# Fitting a nanobody to a Pseudomonas surface-adhesin protein E-like domain

How can one binder satisfy both oily and charged surfaces? On this Pseudomonas surface-adhesin protein E-like domain-containing protein, nonpolar strand side chains lie near a lysine and several acidic residues, so a nanobody must bury the former without stranding the latter. All structures and binding outcomes here are computed, not measured.

Target sequence: MTATRTPIIVCAAALPVTAMGADTPKSAQDFQDSDTWHEVFKGANDQTVSTKGAVRTDAGRYEVWFKIESPLPHICHGNAFARSPADSVICESEKRSKAESSVSYYEINCARGTSRITQSIDYNFEGEVITQSDNESAKWTRPFPDSIGEGLNRLFCKQGN

Starting nanobody: QVQLVESGGGLVQAGGSLRLSCAASGSISDFFLVGWYRQAPGKQREVVATSTDDGKTYYADSVKGRFTISRDNDKNTVDLQMNNLKPEDTADYYCRAFKINRRPRIREYWGQGTQVTVSS

A model of the two together, with the target as the first chain:
């Protein structure tokens, strides 16, 4: 059994999609100017991916917020009273260090099949911001197969653009 | 430009209650993450309570069970109900919010703060 590998520089859009979400729309019009989060994908480890505020900025060009939500760390599951003191310390440490939510602004170029993230923010299970980035000059890249990025590109670009 | 204005601070006896309000110049439905923070003299600012736009809340252990964060859509405020106040709750209290806007910026806003003093 090989150890799980997580590339240190992997952005949120490179994370895998494992299923369609409960609110996956059929067309880009279903996404447009939404004021609420809509779950579009399931990720690994019970993560969910939602989108908000999708806009078409030009023919074949889309921009959207997406959010990845994570469940409590596994060590935190179950009754805290039955959890060992050591496991409780680990649970509280993981609540601070791990993102409960990662929110990213995603830009899509359908003609080239590329996309990028220009802004992101992660906050932990205590509602504290743990990372934030803002890079208007982020490079356009092709999404990895079976990733959130590929899924988002397919949702928006298949709409006759 | 969003402005956050705190109110409701003041002097209160130990065991008493106060309700802090954070009024926003824009709709609070636009804030995906809001929170109350406090800073006592000579100490680092610390999180007191947070609320996400999907209804999740967090409370620091020192206030859990005594404080409640809420969003009041009618008043367009983020409120902190503080019950059973203790002298160690004495601090400046600050509202913080994060807003998503187009073209695209996550915008962070802080209020100017409101002073809470809890006397023995």
């Amino acid at each position: 059994m090989t150890a799980t590998r997580t590339p240190i520089i992997v952005c949120a859009a490179a994370l895998p999609v494992t299923a369609m979400g409960a609110d996956t729309p059929k067309s880009a019009q279903d996404f447009q100017d939404s004021d609420t989060w809509h779950e579009v994908f399931k990720g690994a480890n019970d993560q969910t991916v939602s989108t908000k505020g999708a806009v078409r900025t030009d023919a074949g060009r889309y921009e959207v917020w997406f959010k990845i939500e994570s469940p409590l760390p596994h060590i935190c599951h179950g009754n805290a009273f039955a959890r060992s003191p050591a496991d409780s310390v680990i649970c509280e440490s993981e609540k601070r260090s791990k993102a409960e939510s990662s929110v990213s602004y995603y830009e899509i170029n359908c003609a080239r099949g590329t996309s990028r993230i220009t802004q992101s923010i992660d906050y932990n299970f205590e509602g504290e911001v743990i990372t934030q980035s803002d890079n208007e000059s982020a490079k356009w890249t092709r999404p990895f197969p079976d990733s959130i990025g590929e899924g988002l590109n397919r949702l928006f670009c298949k709409q006759g653009n | 430009q969003v402005q956050l204005v705190e109110s409701g601070g003041g002097l209160v006896q130990a065991g008493g209650s106060l309700r802090l309000s954070c009024a926003a110049s824009g709709s609070i439905s636009d804030f995906f993450l809001v929170g109350w923070y406090r800073q006592a003299p000579g100490k680092q600012r610390e999180v007191v309570a947070t609320s996400t736009d999907d209804g999740k809340t967090y409370y620091a252990d020192s206030v859990k069970g005594r404080f409640t964060i809420s969003r009041d859509n009618d008043k367009n405020t983020v409120d902190l109900q503080m019950n059973n106040l203790k002298p160690e709750d004495t601090a400046d209290y600050y509202c913080r919010a994060f807003k998503i806007n187009r073209r695209p910026r996550i915008r962070e806003y802080w209020g100017q703060g409101t002073q809470v003093t809890v006397s023995s």

Numbering is sequential along each chain, with no antibody scheme. Every edit is to the nanobody, and each candidate is built on the running best.

## 1. Positions 54 and 98

The edits are aspartate 54 to arginine in CDR2 and phenylalanine 98 to tyrosine in CDR3. Asp54 pairs with target Lys67 but lies near target Glu69 and Glu100; Phe98 rests on target Ile121 and Val129.

Predicted affinity improves, and this becomes the running best. Arg54 pairs with target Glu69 and hydrogen-bonds to Ser50, although it now faces the positive Lys67. Tyr98 keeps its predecessor's packing. Either edit could account for the gain.

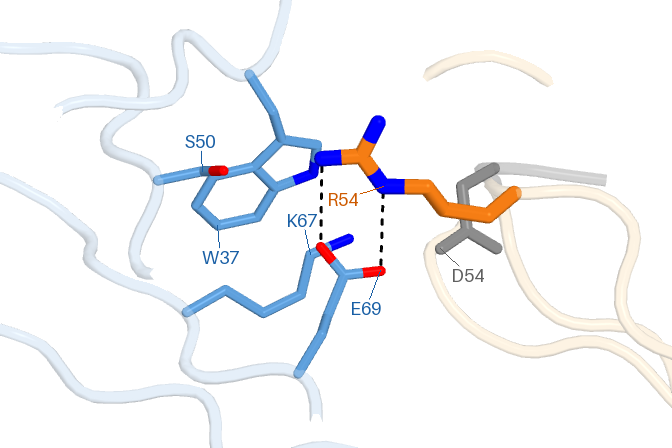
Aspartate 54 to arginine near target Lys67 and Glu69, with the old side chain gray, the new orange and target residues blue. Dashes in these pictures mark polar contacts in a single prediction; some don't hold up in repeat predictions, and the text doesn't count them.

## 2. Positions 32, 50 and 105

This candidate changes phenylalanine 32 to tyrosine (CDR1), threonine 50 to isoleucine (CDR2) and arginine 105 to tyrosine (CDR3). Phe32 lies against target Ile121 and Tyr123, Thr50 hydrogen-bonds to the target's Glu126 backbone, and Arg105 pairs with target Asp134 and Glu136.

Its modelled binding is judged far worse, with no reliable placement. Removing both a hydroxyl and a charge plausibly costs polar anchors.

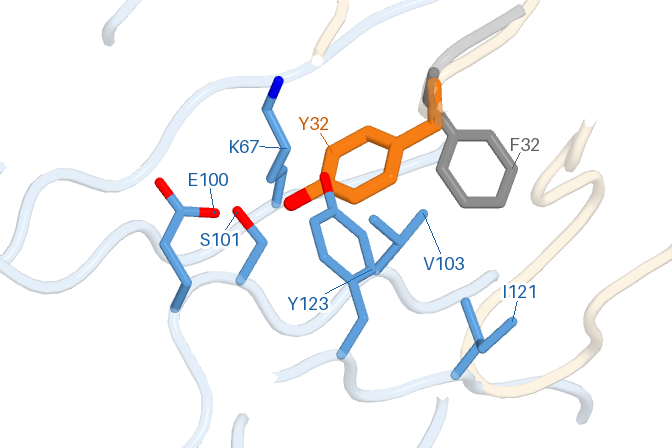
Phenylalanine 32 to tyrosine, overlaid on the earlier pose near target Ile121 and Tyr123.

## 3. Positions 32, 33 and 98

Here the edits are phenylalanine 32 to tyrosine, leucine 33 to alanine and tyrosine 98 to phenylalanine. Together, the old residues cover target Ile121, Tyr123, Gly127 and Val129.

The predicted grip is far looser, and the arrangement is uncertain. Alanine may be too short to reach target Tyr123.

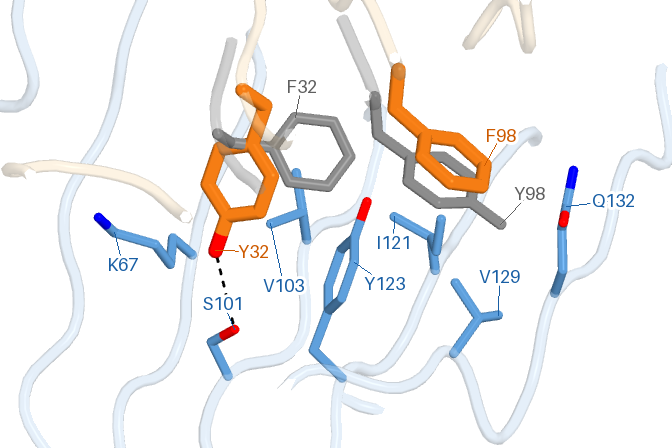
Phenylalanine 32 to tyrosine and tyrosine 98 to phenylalanine, with target Ile121, Tyr123 and Val129.

## 4. Positions 32, 33 and 54

Phenylalanine 32 goes to arginine, leucine 33 to isoleucine and arginine 54 to tyrosine. The first two share target Tyr123, while Arg54 pairs with target Glu69.

Relative to the running best, this is predicted to be a far poorer binder. No dependable structure emerges, but a charge beside target Ile121 could be costly.

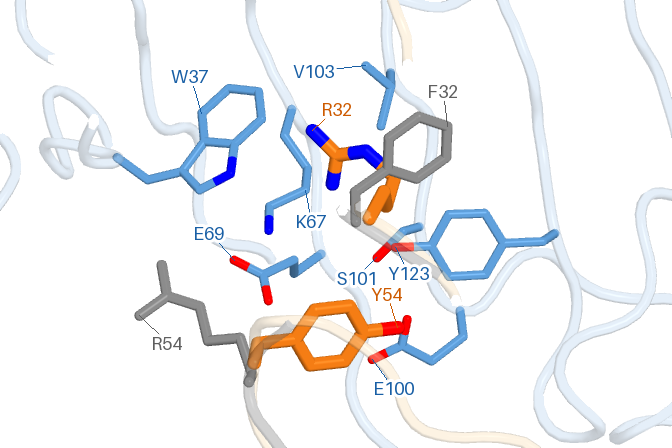
Arginine 54 to tyrosine and phenylalanine 32 to arginine, overlaid on the earlier pose near target Glu69 and Tyr123.

## 5. Positions 33, 58 and 108

The edits are leucine 33 to glutamine, tyrosine 58 to tryptophan (CDR2) and glutamate 108 to tyrosine (CDR3). Leu33 meets target Tyr123 and Gly127, Tyr58 leans on target Glu126, and Glu108 has no lasting partner.

Computed affinity weakens sharply, and the nanobody finds no clear seat. A polar group at 33 or extra bulk at 58 may be responsible.

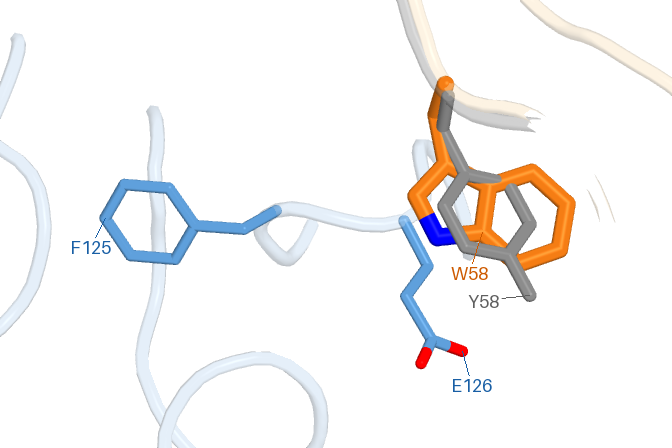
Tyrosine 58 to tryptophan, overlaid on the earlier pose beside target Phe125 and Glu126.

## 6. Positions 30 and 34

In CDR1, aspartate 30 changes to asparagine and valine 34 to alanine. Asp30 grazes target Lys52; Val34 makes no persistent contact.

Predicted binding is about equivalent, so the running best stays. Asn30 hydrogen-bonds to target Lys52, while nanobody Arg105 loses its salt bridge to target Asp134. These changes may cancel.

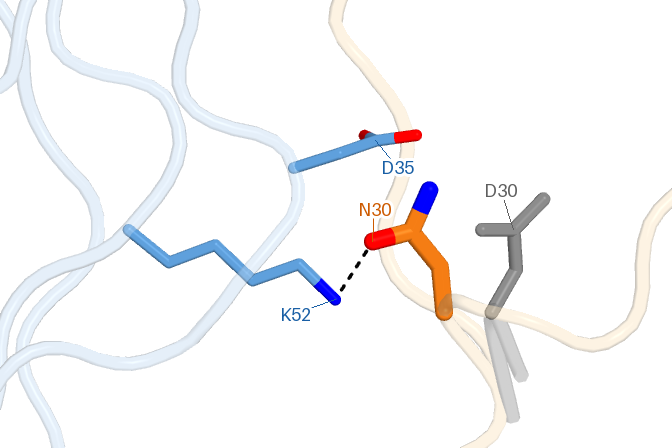
Aspartate 30 to asparagine near target Asp35 and Lys52.

## 7. Positions 54, 100 and 105

This candidate takes arginine 54 to lysine, isoleucine 100 to phenylalanine (CDR3) and arginine 105 to asparagine. The arginines pair with target Glu69, Asp134 and Glu136, and Ile100 touches target Trp37 and Trp65.

The modelled grip is much looser, with no trustworthy pose. Asparagine cannot form salt bridges, and phenylalanine might crowd the tryptophans.

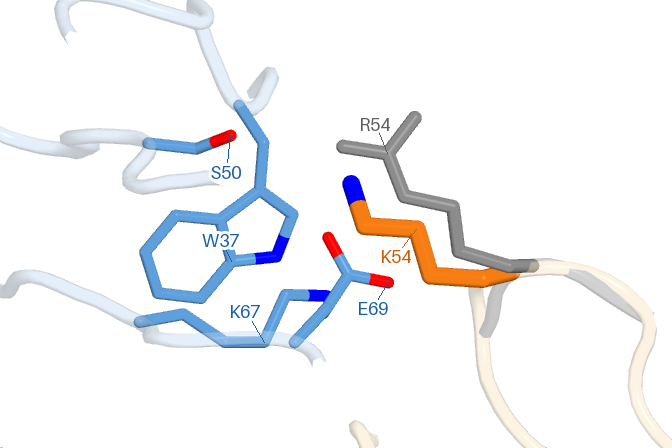
Arginine 54 to lysine, overlaid on the earlier pose near target Lys67 and Glu69.

## 8. Positions 54, 99 and 108

The edits are arginine 54 to aspartate and, in CDR3, lysine 99 to leucine and glutamate 108 to leucine. Arg54 engages target Ser50 and Glu69 beside Lys67; the other two have no regular target contact.

The result is predicted to be a far better binder and becomes the running best, retaining Tyr98. Asp54 again pairs with target Lys67, and nanobody Phe32 gains contact with target Val103. Neither leucine holds the target, so direct contacts do not explain the size of the gain. They might favor a useful CDR3 shape, but no edit is isolated.

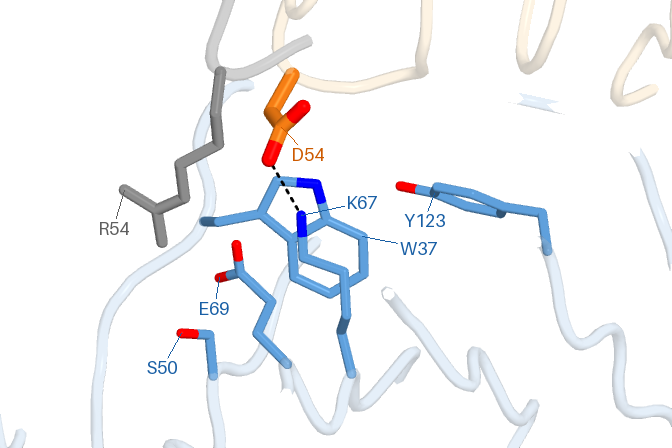
Arginine 54 to aspartate near target Lys67 and Glu69.

## 9. Positions 33, 99 and 106

Leucine 33 goes to arginine, leucine 99 to glutamate and isoleucine 106 to leucine. Leu33 touches target Tyr123, and Leu99 has no steady partner. Ile106, in CDR3, meets target Trp65 and Ile121, and its backbone hydrogen-bonds to target Gln119.

Expected affinity falls steeply, and the placement is unresolved. The new charges may disturb packing or loop shape.

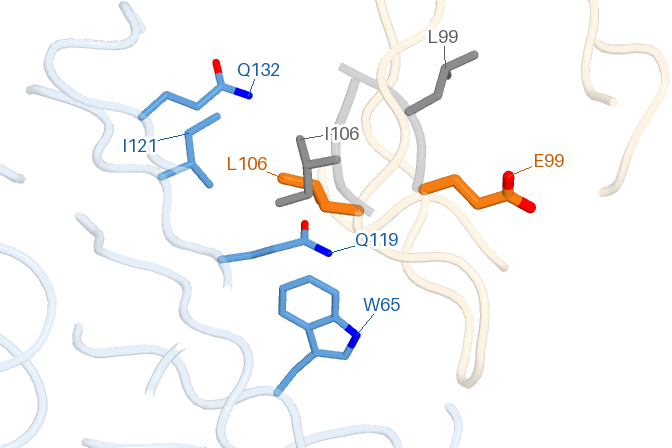
Isoleucine 106 to leucine and leucine 99 to glutamate, with target Trp65, Gln119 and Ile121.

## 10. Positions 33, 53 and 58

The edits are leucine 33 to lysine, aspartate 53 to serine (CDR2) and tyrosine 58 to phenylalanine. Leu33 and Tyr58 rest on target Tyr123 and Glu126, respectively. Asp53 pairs with target Lys67 and hydrogen-bonds to Trp37 and Tyr123.

Computed binding is judged far worse, without a credible pose. Serine probably cannot replace that carboxylate's network, though the other edits may contribute.

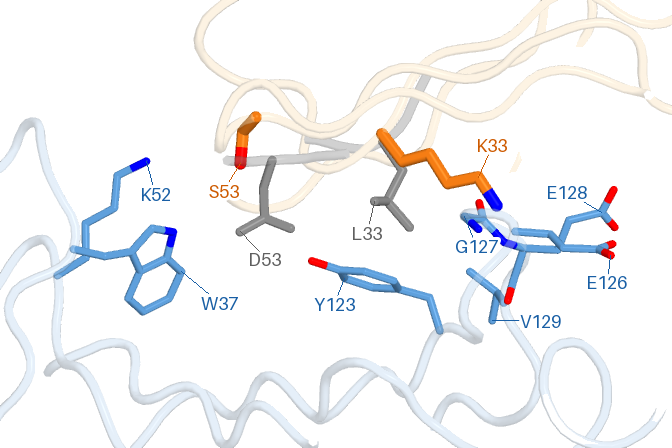
Leucine 33 to lysine and aspartate 53 to serine, overlaid on the earlier pose near target Trp37 and Tyr123.

## 11. Positions 32, 53 and 105

Next come phenylalanine 32 to methionine, aspartate 53 to tyrosine and arginine 105 to histidine. Phe32 covers target Val103, Ile121 and Tyr123; Asp53 pairs with target Lys67, and Arg105 with target Asp134 and Glu136.

The predicted grip is far looser. Met32 loses target Tyr123, Tyr53 only rests on target Trp37, and His105 only on target Glu136. Losing salt bridges in two loops is a likely cause.

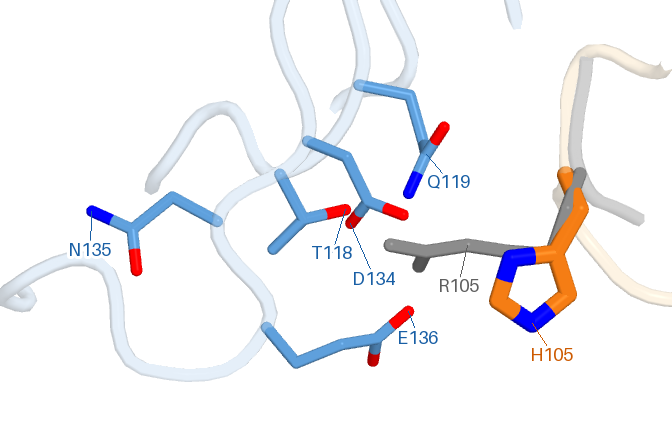
Arginine 105 to histidine near target Asp134 and Glu136.

## 12. Positions 100 and 105

Isoleucine 100 changes to proline and arginine 105 to lysine. Ile100 now just brushes target Trp65, while Arg105 bridges target Asp134 and Glu136.

This is modelled as a much poorer binder. Pro100 sits against target Trp65, but Lys105 pairs only with Asp134. Lysine may lack the breadth to span both acids, or proline may distort CDR3.

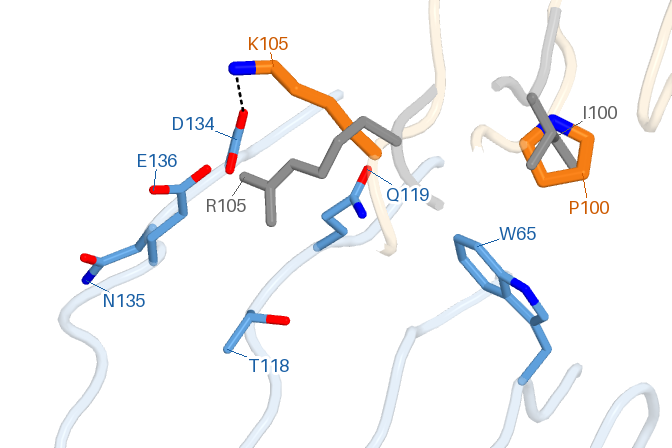
Arginine 105 to lysine and isoleucine 100 to proline, with target Trp65, Asp134 and Glu136.

## 13. Positions 52, 54 and 98

The edits are threonine 52 to phenylalanine (CDR2), aspartate 54 to glutamine and tyrosine 98 to asparagine. The old residues contact target Tyr123, Lys67 and Val129, respectively.

Predicted affinity drops heavily, and the nanobody shifts. Phe52 meets target Glu100 and Gly127, Gln54 skims target Trp37, and Asn98 hydrogen-bonds to target Tyr123. These contacts apparently cannot replace the old arrangement.

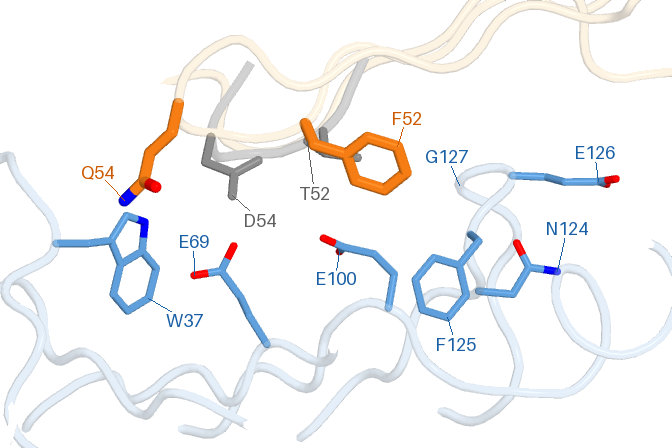
Threonine 52 to phenylalanine and aspartate 54 to glutamine, with target Trp37, Glu100 and Gly127.

## 14. Positions 96 and 98

In CDR3, arginine 96 goes to leucine and tyrosine 98 to phenylalanine. Arg96 lightly touches target Gly127 and Glu128; Tyr98 lies on target Val129.

Modelled binding is judged far worse. Phe98 adds target Ile121, but Leu96 has no steady partner, and the pose moves, separating nanobody Asp53 from target Lys67. Positive charge near target Glu128 may help orient the nanobody.

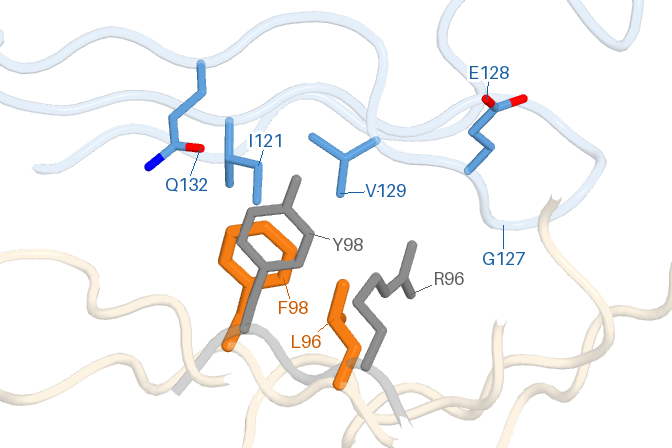
Tyrosine 98 to phenylalanine and arginine 96 to leucine, with target Ile121, Glu128 and Val129.

## 15. Positions 98 and 107

This candidate combines tyrosine 98 to phenylalanine with arginine 107 to tyrosine, also in CDR3. Tyr98 touches target Val129, and Arg107 pairs with target Asp134.

The predicted grip is looser. Phe98 again reaches target Ile121, while Tyr107 keeps no stable contact. The missing salt bridge may matter, as may the hydroxyl at 98.

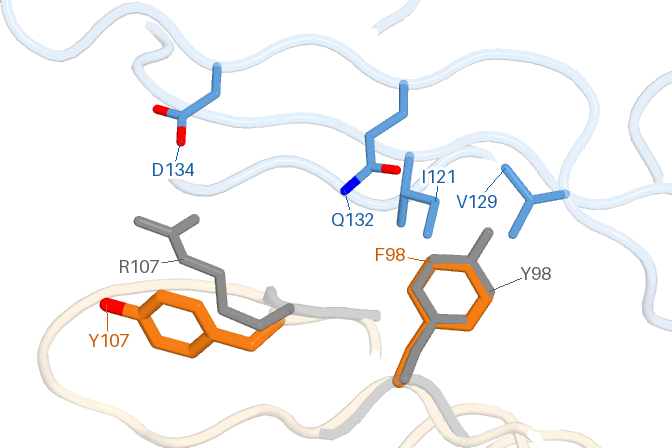
Tyrosine 98 to phenylalanine and arginine 107 to tyrosine, with target Ile121, Val129 and Asp134.

## 16. Positions 96 and 106

The edits are arginine 96 to lysine and isoleucine 106 to phenylalanine. Arg96 grazes target Gly127 and Glu128; Ile106 contacts target Trp65, Ile121 and Gln119.

The result is predicted to be a roughly equivalent binder, and the running best stays. Lys96 makes no lasting contact but preserves the charge. Phe106 keeps the packing and backbone hydrogen bond, suggesting room for a ring.

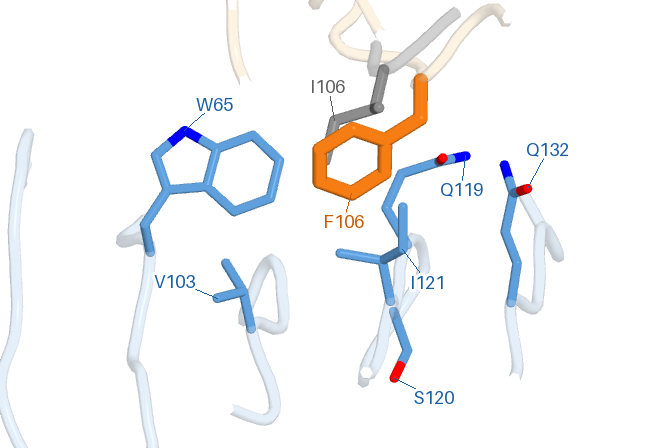
Isoleucine 106 to phenylalanine near target Trp65, Gln119 and Ile121.

## The resulting design

Candidate 8 is the overall best, predicted to bind far better than the start through a confidently modelled interface. Its net edits are phenylalanine 98 to tyrosine, lysine 99 to leucine and glutamate 108 to leucine.

Final nanobody: QVQLVESGGGLVQAGGSLRLSCAASGSISDFFLVGWYRQAPGKQREVVATSTDDGKTYYADSVKGRFTISRDNDKNTVDLQMNNLKPEDTADYYCRAYLINRRPRIRLYWGQGTQVTVSS

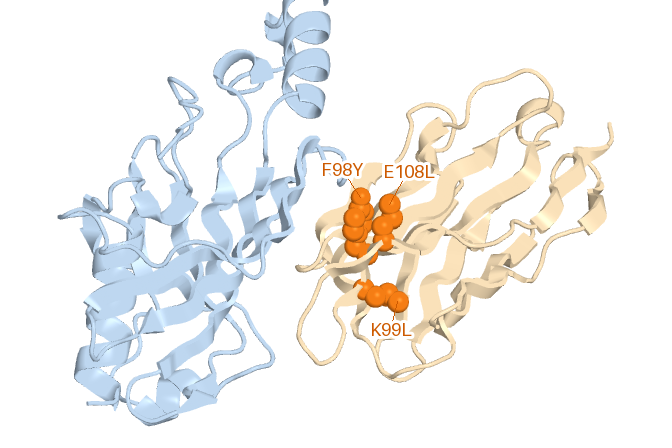
The final complex, with the target pale blue, the nanobody pale orange and the changed side chains as orange spheres.

## What this target wants

The predictions favor nonpolar cover for target Trp65, Val103, Ile121, Tyr123 and Val129. Nanobody Phe32, Leu33, Tyr98 and Ile106 supply it, with phenylalanine apparently tolerated at 106. Leucines at 99 and 108 accompany the best prediction without steady target contact.

Around that patch, the models favor matched polar groups: nanobody Asp53 and Asp54 for target Lys67, Lys56 for target Glu69 and Glu100, Thr50 for the target's Glu126 backbone, and Arg105 and Arg107 for target Asp134 and Glu136.

They discourage replacing Phe32, Leu33, Asp53 or Arg105, and removing the positive charge at 96 or 107. Because every candidate combines edits, these position-by-position preferences remain inferences.